# Mutating a minibinder against a Legionella mobilisation domain protein

The target is the bacterial mobilisation domain-containing protein from Legionella.

Target sequence: MIKTKSMRIRLTEEEWSGADSASISLFGRPNKSRLMRKLLRDYIGMGPDLTDEEMTAFREAIRQLTGMARNLNQITARMNSDNKQNSPLSPEYIKRLSSLVREVNEQLKGYVSHTVNRYQEVVNHGKRS

Starting binder sequence: MSKKYLELAIKVSDNAYKALEKLGKLVNSDKDEEKIEKYVEIFVAYIDLLDDIDESIDEGDEETLEKLREIYEEIKKEMEE

In silico complex, binder last:
């Protein structure tokens, strides 16, 4: 969803430098705001943030799945039409759906694994708590 | 919370895949139209739930997650009937 609230925090020099280092380690470049949001979300039980690339890939996959599911719904609805019978569902279409769902499932499992590893690295690289 | 949402999405996509396996067998064999329609609806429900999870994962709260889990359990129960 859209982010609509903000807040300001003051950091010591050590916290500032550590946040830069941690965000570089986690995201590949300095981004304290993203780091703070991730830590907050983890603490309140919302879990780690997805990277921009991961979020884009996941949403694109879901968009494709939703479109194909909508087509599947239309095929089923036309089977019930009094105008004419639809053809039976194509086994090839079902195989394509299955491949896409499996790909999404594997990506999700990878996100969980990568998120855990990145969090562990941030904790290990912290200078002090 | 993102982790809990991702874990739910994994369960949902696993079961969506199972629904497609059953649908594939029905299309290749007896072509029972009533069962085909049932599993199409189940699959679509799982995909709609994935879409809801995607919308909620960034800023979703515990209440929203629990509602999504309840929907998951409803769809799963329907699939197992």
């Amino acid at each position: 969803m859209i982010k609509t609230k903000s807040m300001r925090i003051r950091l010591t020099e050590e916290e500032w430098s550590g946040a830069d280092s941690a965000s570089i380690s986690l995201f590949g470049r300095p981004n304290k705001s993203r780091l703070m949001r991730k830590l907050l979300r983890d603490y309140i039980g919302m879990g780690p943030d997805l990277t921009d690339e991961e979020m884009t890939a996941f949403r694109e996959a879901i968009r494709q799945l939703t479109g194909m599911a909508r087509n599947l719904n239309q095929i089923t609805a036309r089977m019930n039409s009094d105008n004419k019978q639809n053809s039976p569902l194509s086994p090839e279409y079902i195989k394509r759906l299955s491949s896409l769902v499996r790909e999404v499932n594997e990506q999700l499992k990878g996100y969980v694994s990568h998120t855990v590893n990145r969090y562990q690295e941030v904790v290990n690289h912290g200078k002090r708590s | 919370m993102s982790k809990k949402y991702l874990e739910l999405a994994i369960k949902v996509s696993d079961n969506a895949y199972k629904a497609l396996e059953k649908l594939g067998k029905l299309v290749n064999s007896d072509k029972d139209e009533e069962k085909i329609e049932k599993y199409v609806e189940i699959f679509v429900a799982y995909i709609d739930l994935l879409d809801d999870i995607d919308e909620s994962i960034d800023e979703g709260d515990e209440e929203t997650l629990e509602k999504l889990r309840e929907i998951y359990e409803e769809i799963k129960k329907e699939m197992e009937e």

All structures and outcomes here are computed predictions, not measurements, and real binding may differ.

## 1. S13T and D58E

Q: What do S13T and D58E do to the starting binder?

A: They are predicted to be advantageous, and this mutant becomes the baseline. On helix 1, T13 keeps serine's hydrogen bond to target N105. On helix 2, position 58 trades a backbone hydrogen bond to target R41 for packing against target M55 and a salt bridge with target R59, while binder E59 loses its bridge to target R37. Glutamate's longer reach may help, but neither mutation is tested alone.

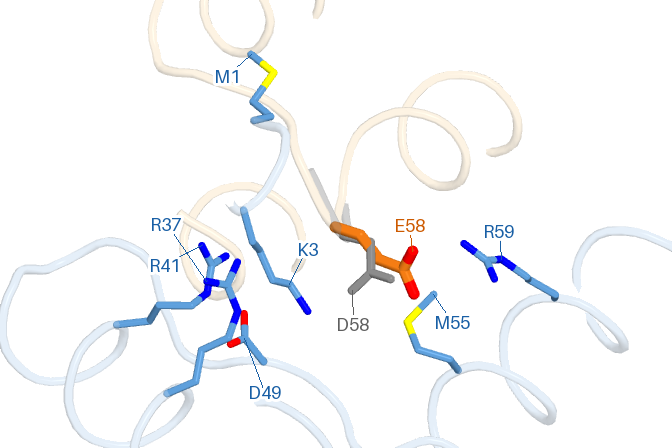
D58E, with the old side chain gray, the new one orange, and target residues including R37, R41, M55 and R59 blue. Dashes in these pictures mark polar contacts in a single prediction; some don't hold up in repeat predictions, and the text doesn't count them.

## 2. I36W, E37D and L50E

Q: How does helix 2 take I36W, E37D and L50E?

A: The set is predicted to be severely damaging and is dropped. W36 gains packing and a hydrogen bond at target T76, while position 37 leaves that residue and bonds to target N80. E50 still meets target I62, but puts a charge where leucine matched a hydrophobic surface, a plausible source of the harm.

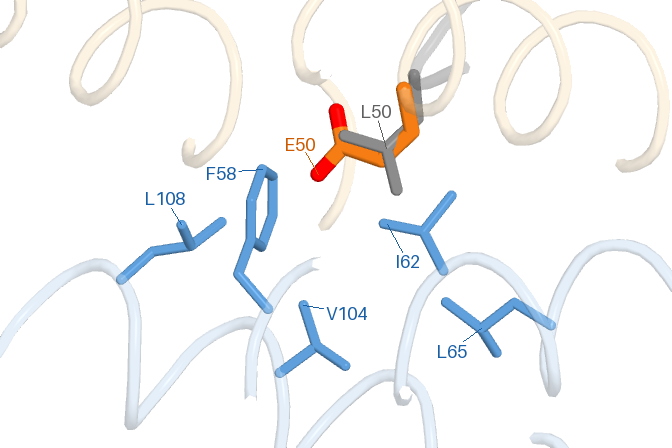
L50E among target F58, I62, L65, V104 and L108.

## 3. D51Y and I57M

Q: What happens with D51Y and I57M on helix 2?

A: They are predicted to be tolerated, with no gain, so the baseline stays. Y51 rests against target I62 as aspartate did, and position 57 exchanges one hydrophobic partner, target M55, for another, target F58.

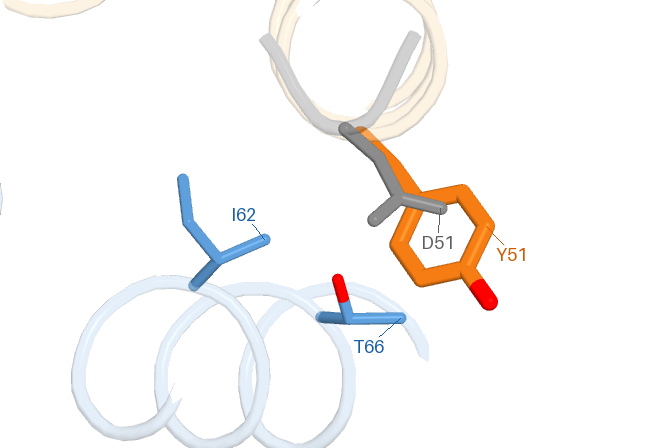
D51Y beside target I62 and T66.

## 4. Y17E and V40H

Q: How do Y17E on helix 1 and V40H on helix 2 fare?

A: This mutant is predicted to be damaging and is set aside. E17 forms a salt bridge with target R102 but gives up tyrosine's packing against target S98. H40 keeps valine's partners and adds a hydrogen bond to target T76, while binder V44 and D51 lose packing. The new polar bonds apparently fail to repay the lost fit.

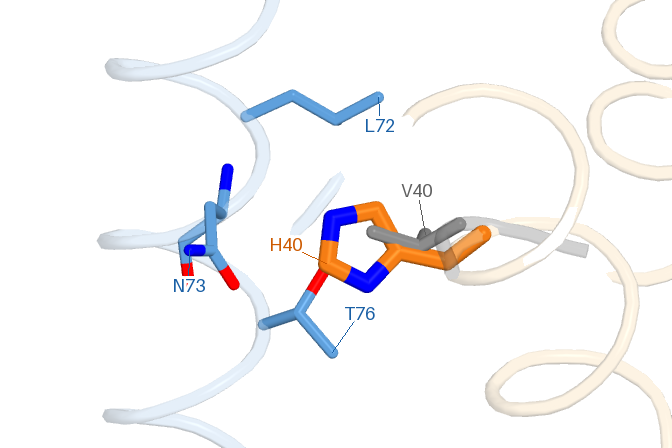
V40H with target L72, N73 and T76.

## 5. M1S, D52L and D54Y

Q: What comes of M1S at the N-terminus with D52L and D54Y on helix 2?

A: The combination is predicted to be advantageous and becomes the new baseline. Y54 gives up aspartate's salt bridge with target R59 but lies across target M55 as well as F58, R59 and I62. Binder E58 moves its salt bridge from target R59 to R34. S1 only grazes target D49 and L52 has no stable partner, so a ring covering a largely hydrophobic patch is the likeliest explanation, though it is not isolated.

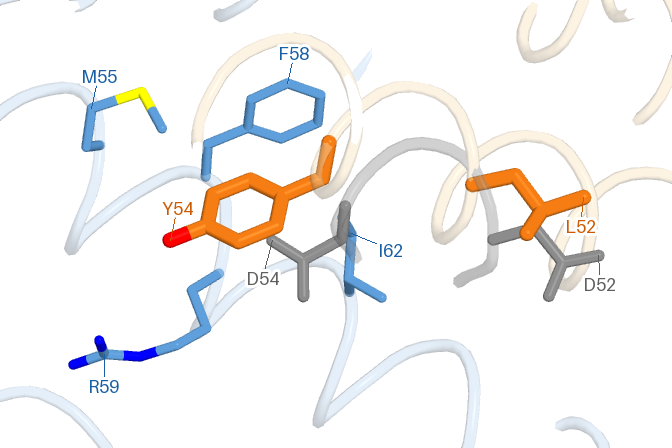
D54Y and D52L, shown with target M55, F58, R59 and I62.

## 6. S2T, D30G and E33D

Q: Do S2T, D30G and E33D make a difference?

A: They are predicted to be tolerated but neutral, and are not kept. At the start of helix 1, T2 retains part of serine's hydrogen bonding to target D49 and adds contact with target L50. Loop position 30 stays clear of the target, and position 33 on helix 2 remains peripheral.

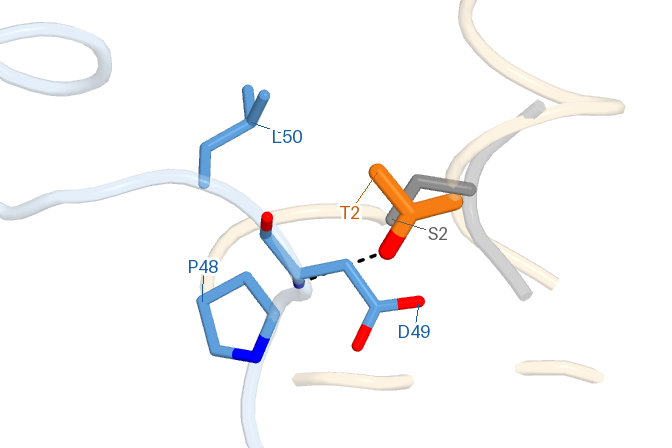
S2T near target P48, D49 and L50.

## 7. S2T, A45G and I57M

Q: What if S2T comes with A45G and I57M on helix 2?

A: This mutant is predicted to be tolerated, leaving the baseline in place. T2 lies against target D49 and L50 without serine's hydrogen bonds, and position 57 again switches from target M55 to F58. Glycine can weaken a helix, but no net cost shows with G45, which lies outside the interface.

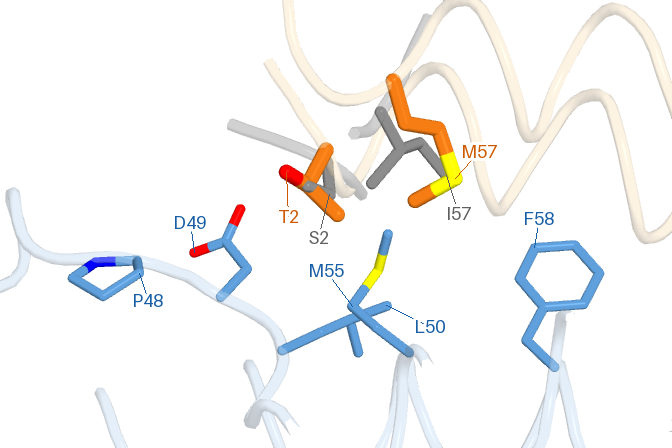
S2T and I57M with target P48, D49, L50, M55 and F58.

## 8. K3E, L23Q and E58P

Q: What follows from K3E and L23Q on helix 1 with E58P on helix 2?

A: Together they are predicted to be highly damaging and are discarded. The binder shifts on the target. E3 loses target V112, Q23 leaves the hydrophobic target residues L72 and I94, and P58 loses both target M55 and the salt bridge with target R34. A reversed charge, a polar group on a greasy surface and a proline in a helix could each contribute.

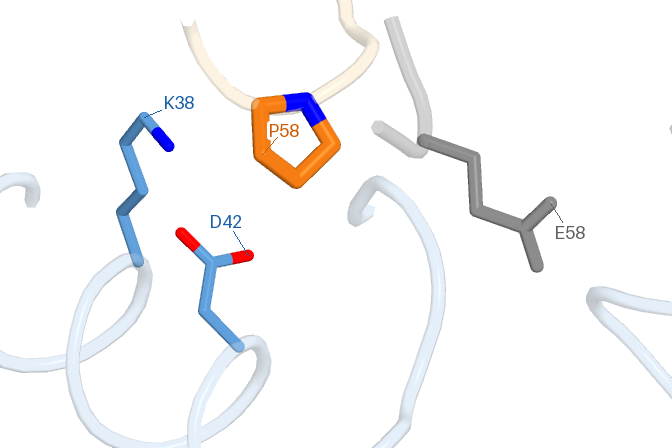
E58P with target K38 and D42, the old binder laid onto the new pose.

## 9. I53V and I57M

Q: How does helix 2 respond to I53V and I57M?

A: The pair is predicted to be tolerated, without benefit, and is not adopted. Position 53 makes no lasting target contact in either form. Position 57 moves from target M55 to target L50 and F58, suggesting that either hydrophobic side chain can find a place here.

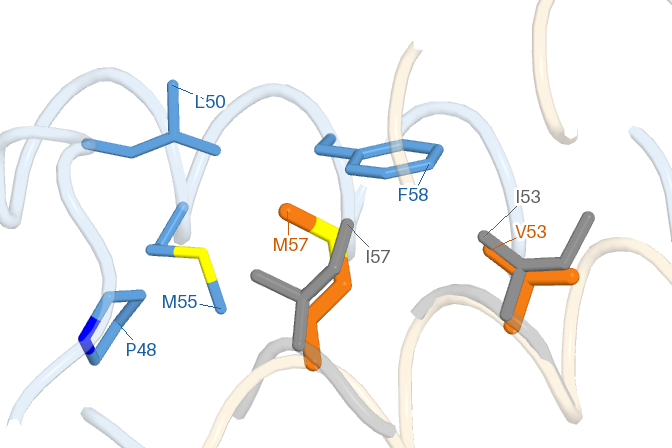
I57M and I53V with target P48, L50, M55 and F58.

## 10. S2T, K3L and E55N

Q: What is the effect of S2T, K3L and E55N?

A: They are predicted to be severely damaging, and the baseline stands. The mutant cannot be placed reliably on the target, so its contacts cannot explain the result. In the baseline, binder K3 leans on target V112, while E55 on helix 2 has no steady partner. Since S2T is tolerated in earlier mutants, suspicion falls on K3L, E55N or the combination.

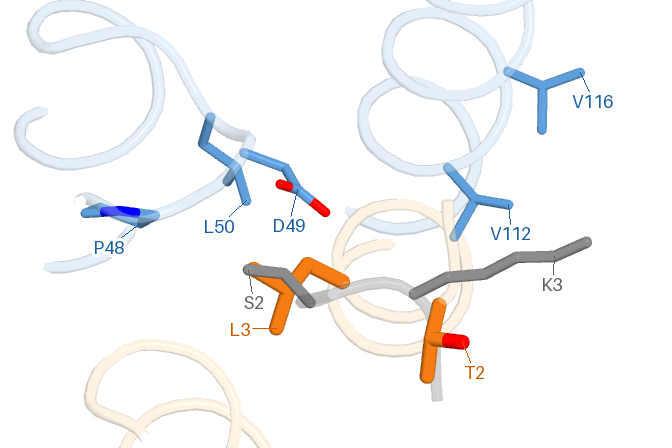
S2T and K3L laid onto the earlier design's pose, with target P48, D49, L50, V112 and V116.

## 11. D14S, E33D and E63K

Q: Where do D14S, E33D and E63K leave the design?

A: They are predicted to be tolerated, about level with the baseline, and are not kept. On helix 1, S14 loses aspartate's salt bridge with target R102 and hydrogen bond to target N105, which suggests those bonds are dispensable. D33 only brushes target M79, and loop position 63 stays outside the interface.

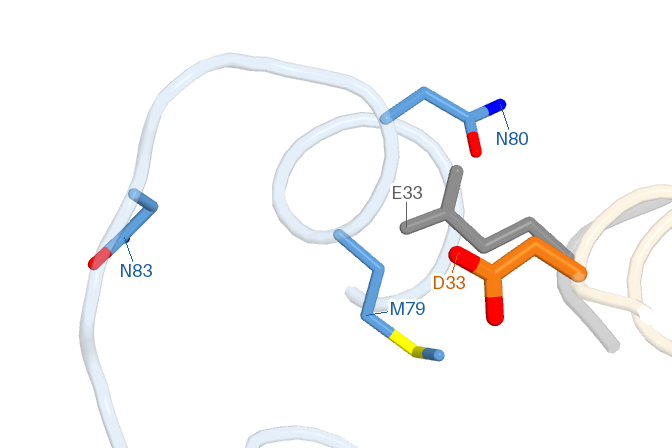
E33D near target M79, N80 and N83.

## 12. S2T and G24E

Q: What about S2T with G24E, both on helix 1?

A: This pair is predicted to be tolerated, and the baseline is unchanged. T2 again meets target D49 and L50. E24 settles against target I94 and K95, where glycine scarcely reached the former, yet the added contact brings no evident gain.

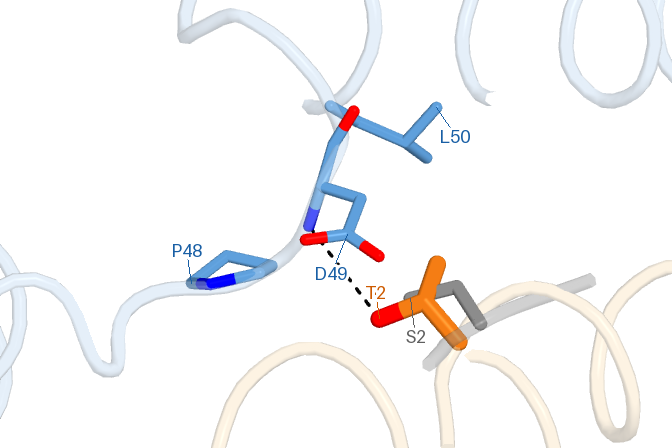
S2T alongside target P48, D49 and L50.

## 13. K3R and L23I

Q: How does helix 1 handle K3R and L23I?

A: The mutations are predicted to be tolerated, though they are not carried forward. R3 only skims target V112, where lysine packed, and I23 keeps target I94 but loses target L72. Preserving positive charge at position 3 and hydrophobicity at 23 may matter more than those particular contacts.

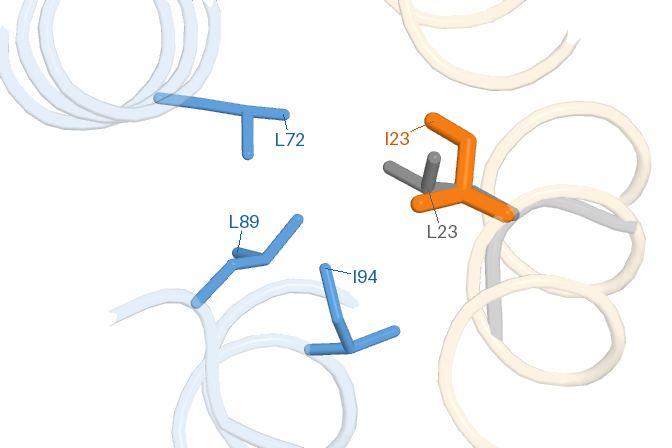
L23I with target L72, L89 and I94.

## 14. A9L and L20K

Q: What do A9L and L20K on helix 1 bring?

A: They are predicted to be highly damaging and are rejected. No trustworthy bound arrangement emerges, so only the old contacts offer clues. Binder A9 fits against target L108, and binder L20 against target L97, S98 and V101. Leucine may crowd the first site, and lysine may bury a charge in the second.

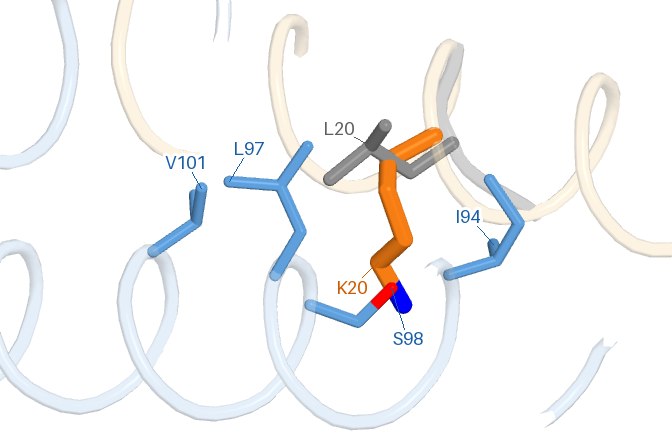
L20K laid onto the earlier design's pose, with target I94, L97, S98 and V101.

## 15. L50R and E63V

Q: How does the mutant with L50R and E63V compare?

A: It is predicted to be severely damaging and goes no further. Binder L50 lay against target F58 and I62, whereas R50 meets target I62 and L65, and binder S2, K3 and A9 lose contacts. V63 remains off the interface. Taken with the L50E mutant, this suggests that the patch disfavors either charge.

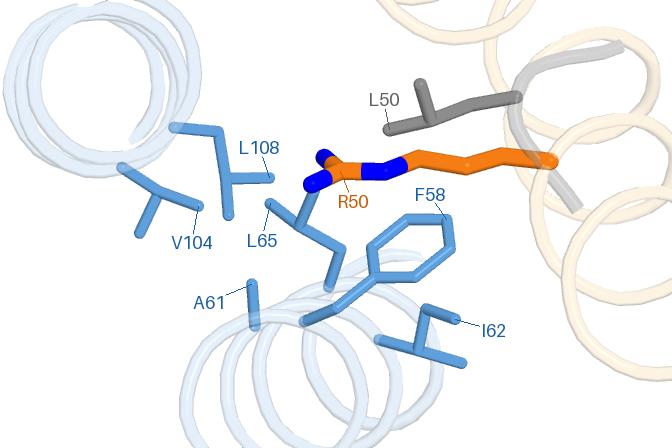
L50R among target F58, I62, L65, V104 and L108.

## 16. S2P, L6I and L23F

Q: What results from S2P, L6I and L23F on helix 1?

A: The set is predicted to be tolerated, with no net change, and is not kept. P2 trades hydrogen bonds with target D49 for packing against target P48. I6 keeps target V112 and swaps target L50 and Y111 for L108. F23 adds target T76 and L89 to leucine's partners, but binder K3, L20 and V27 lose some packing, so gains and losses may cancel.

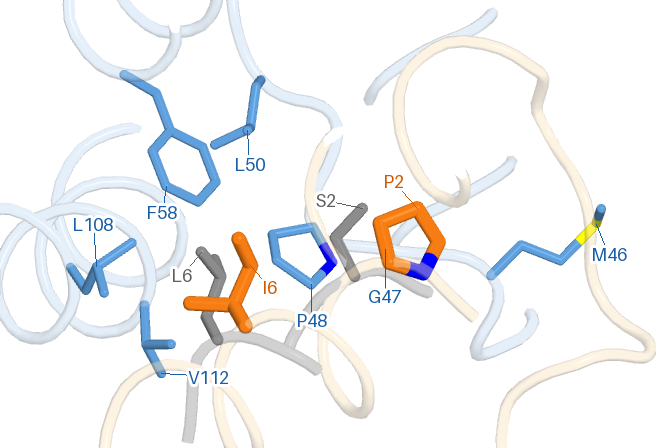
L6I and S2P with target residues including P48, L50, F58, L108 and V112.

## The final design and what the target wants

The best design is mutant 5, which carries M1S, S13T, D52L, D54Y and D58E and is predicted to improve on the start.

Final binder sequence: SSKKYLELAIKVTDNAYKALEKLGKLVNSDKDEEKIEKYVEIFVAYIDLLDLIYESIEEGDEETLEKLREIYEEIKKEMEE

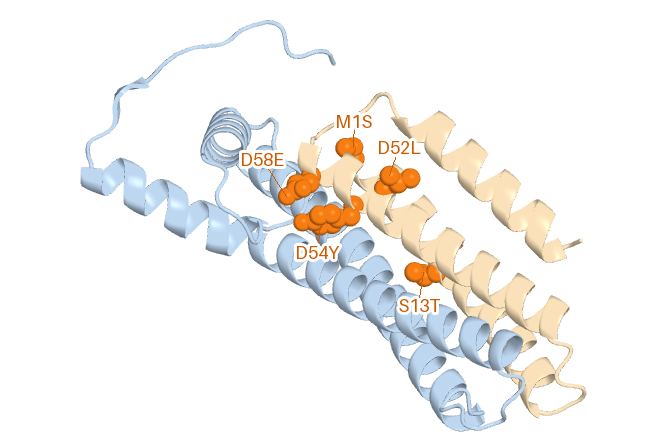
The final complex, with the target pale blue, the binder pale orange and side chains that differ from the start as orange spheres.

The predictions favor a hydrophobic face spanning two binder helices. On helix 1, L6, A9, I10, Y17, L20, L23 and V27 follow the target from V112 back to L89, and T13 hydrogen bonds to target N105. On helix 2, V40, F43, V44, I47, L50 and I57 follow the target from T76 back to M55. The advantageous mutants add tyrosine at binder position 54, over target M55, F58 and I62, and glutamate at 58, within reach of target arginines, though each comes with other mutations.

Hydrophobic exchanges appear acceptable at binder positions 6, 23 and 57, as do lysine or arginine at 3 and some variety at 2, 14 and 33. The predictions favor avoiding charge at binder positions 20 and 50, a polar side chain at 23, bulk at 9, proline at 58, loss of positive charge at 3, and trading packing for polar bonds at 17 and 40. Each of these cautions is inferred from mutations made in combination.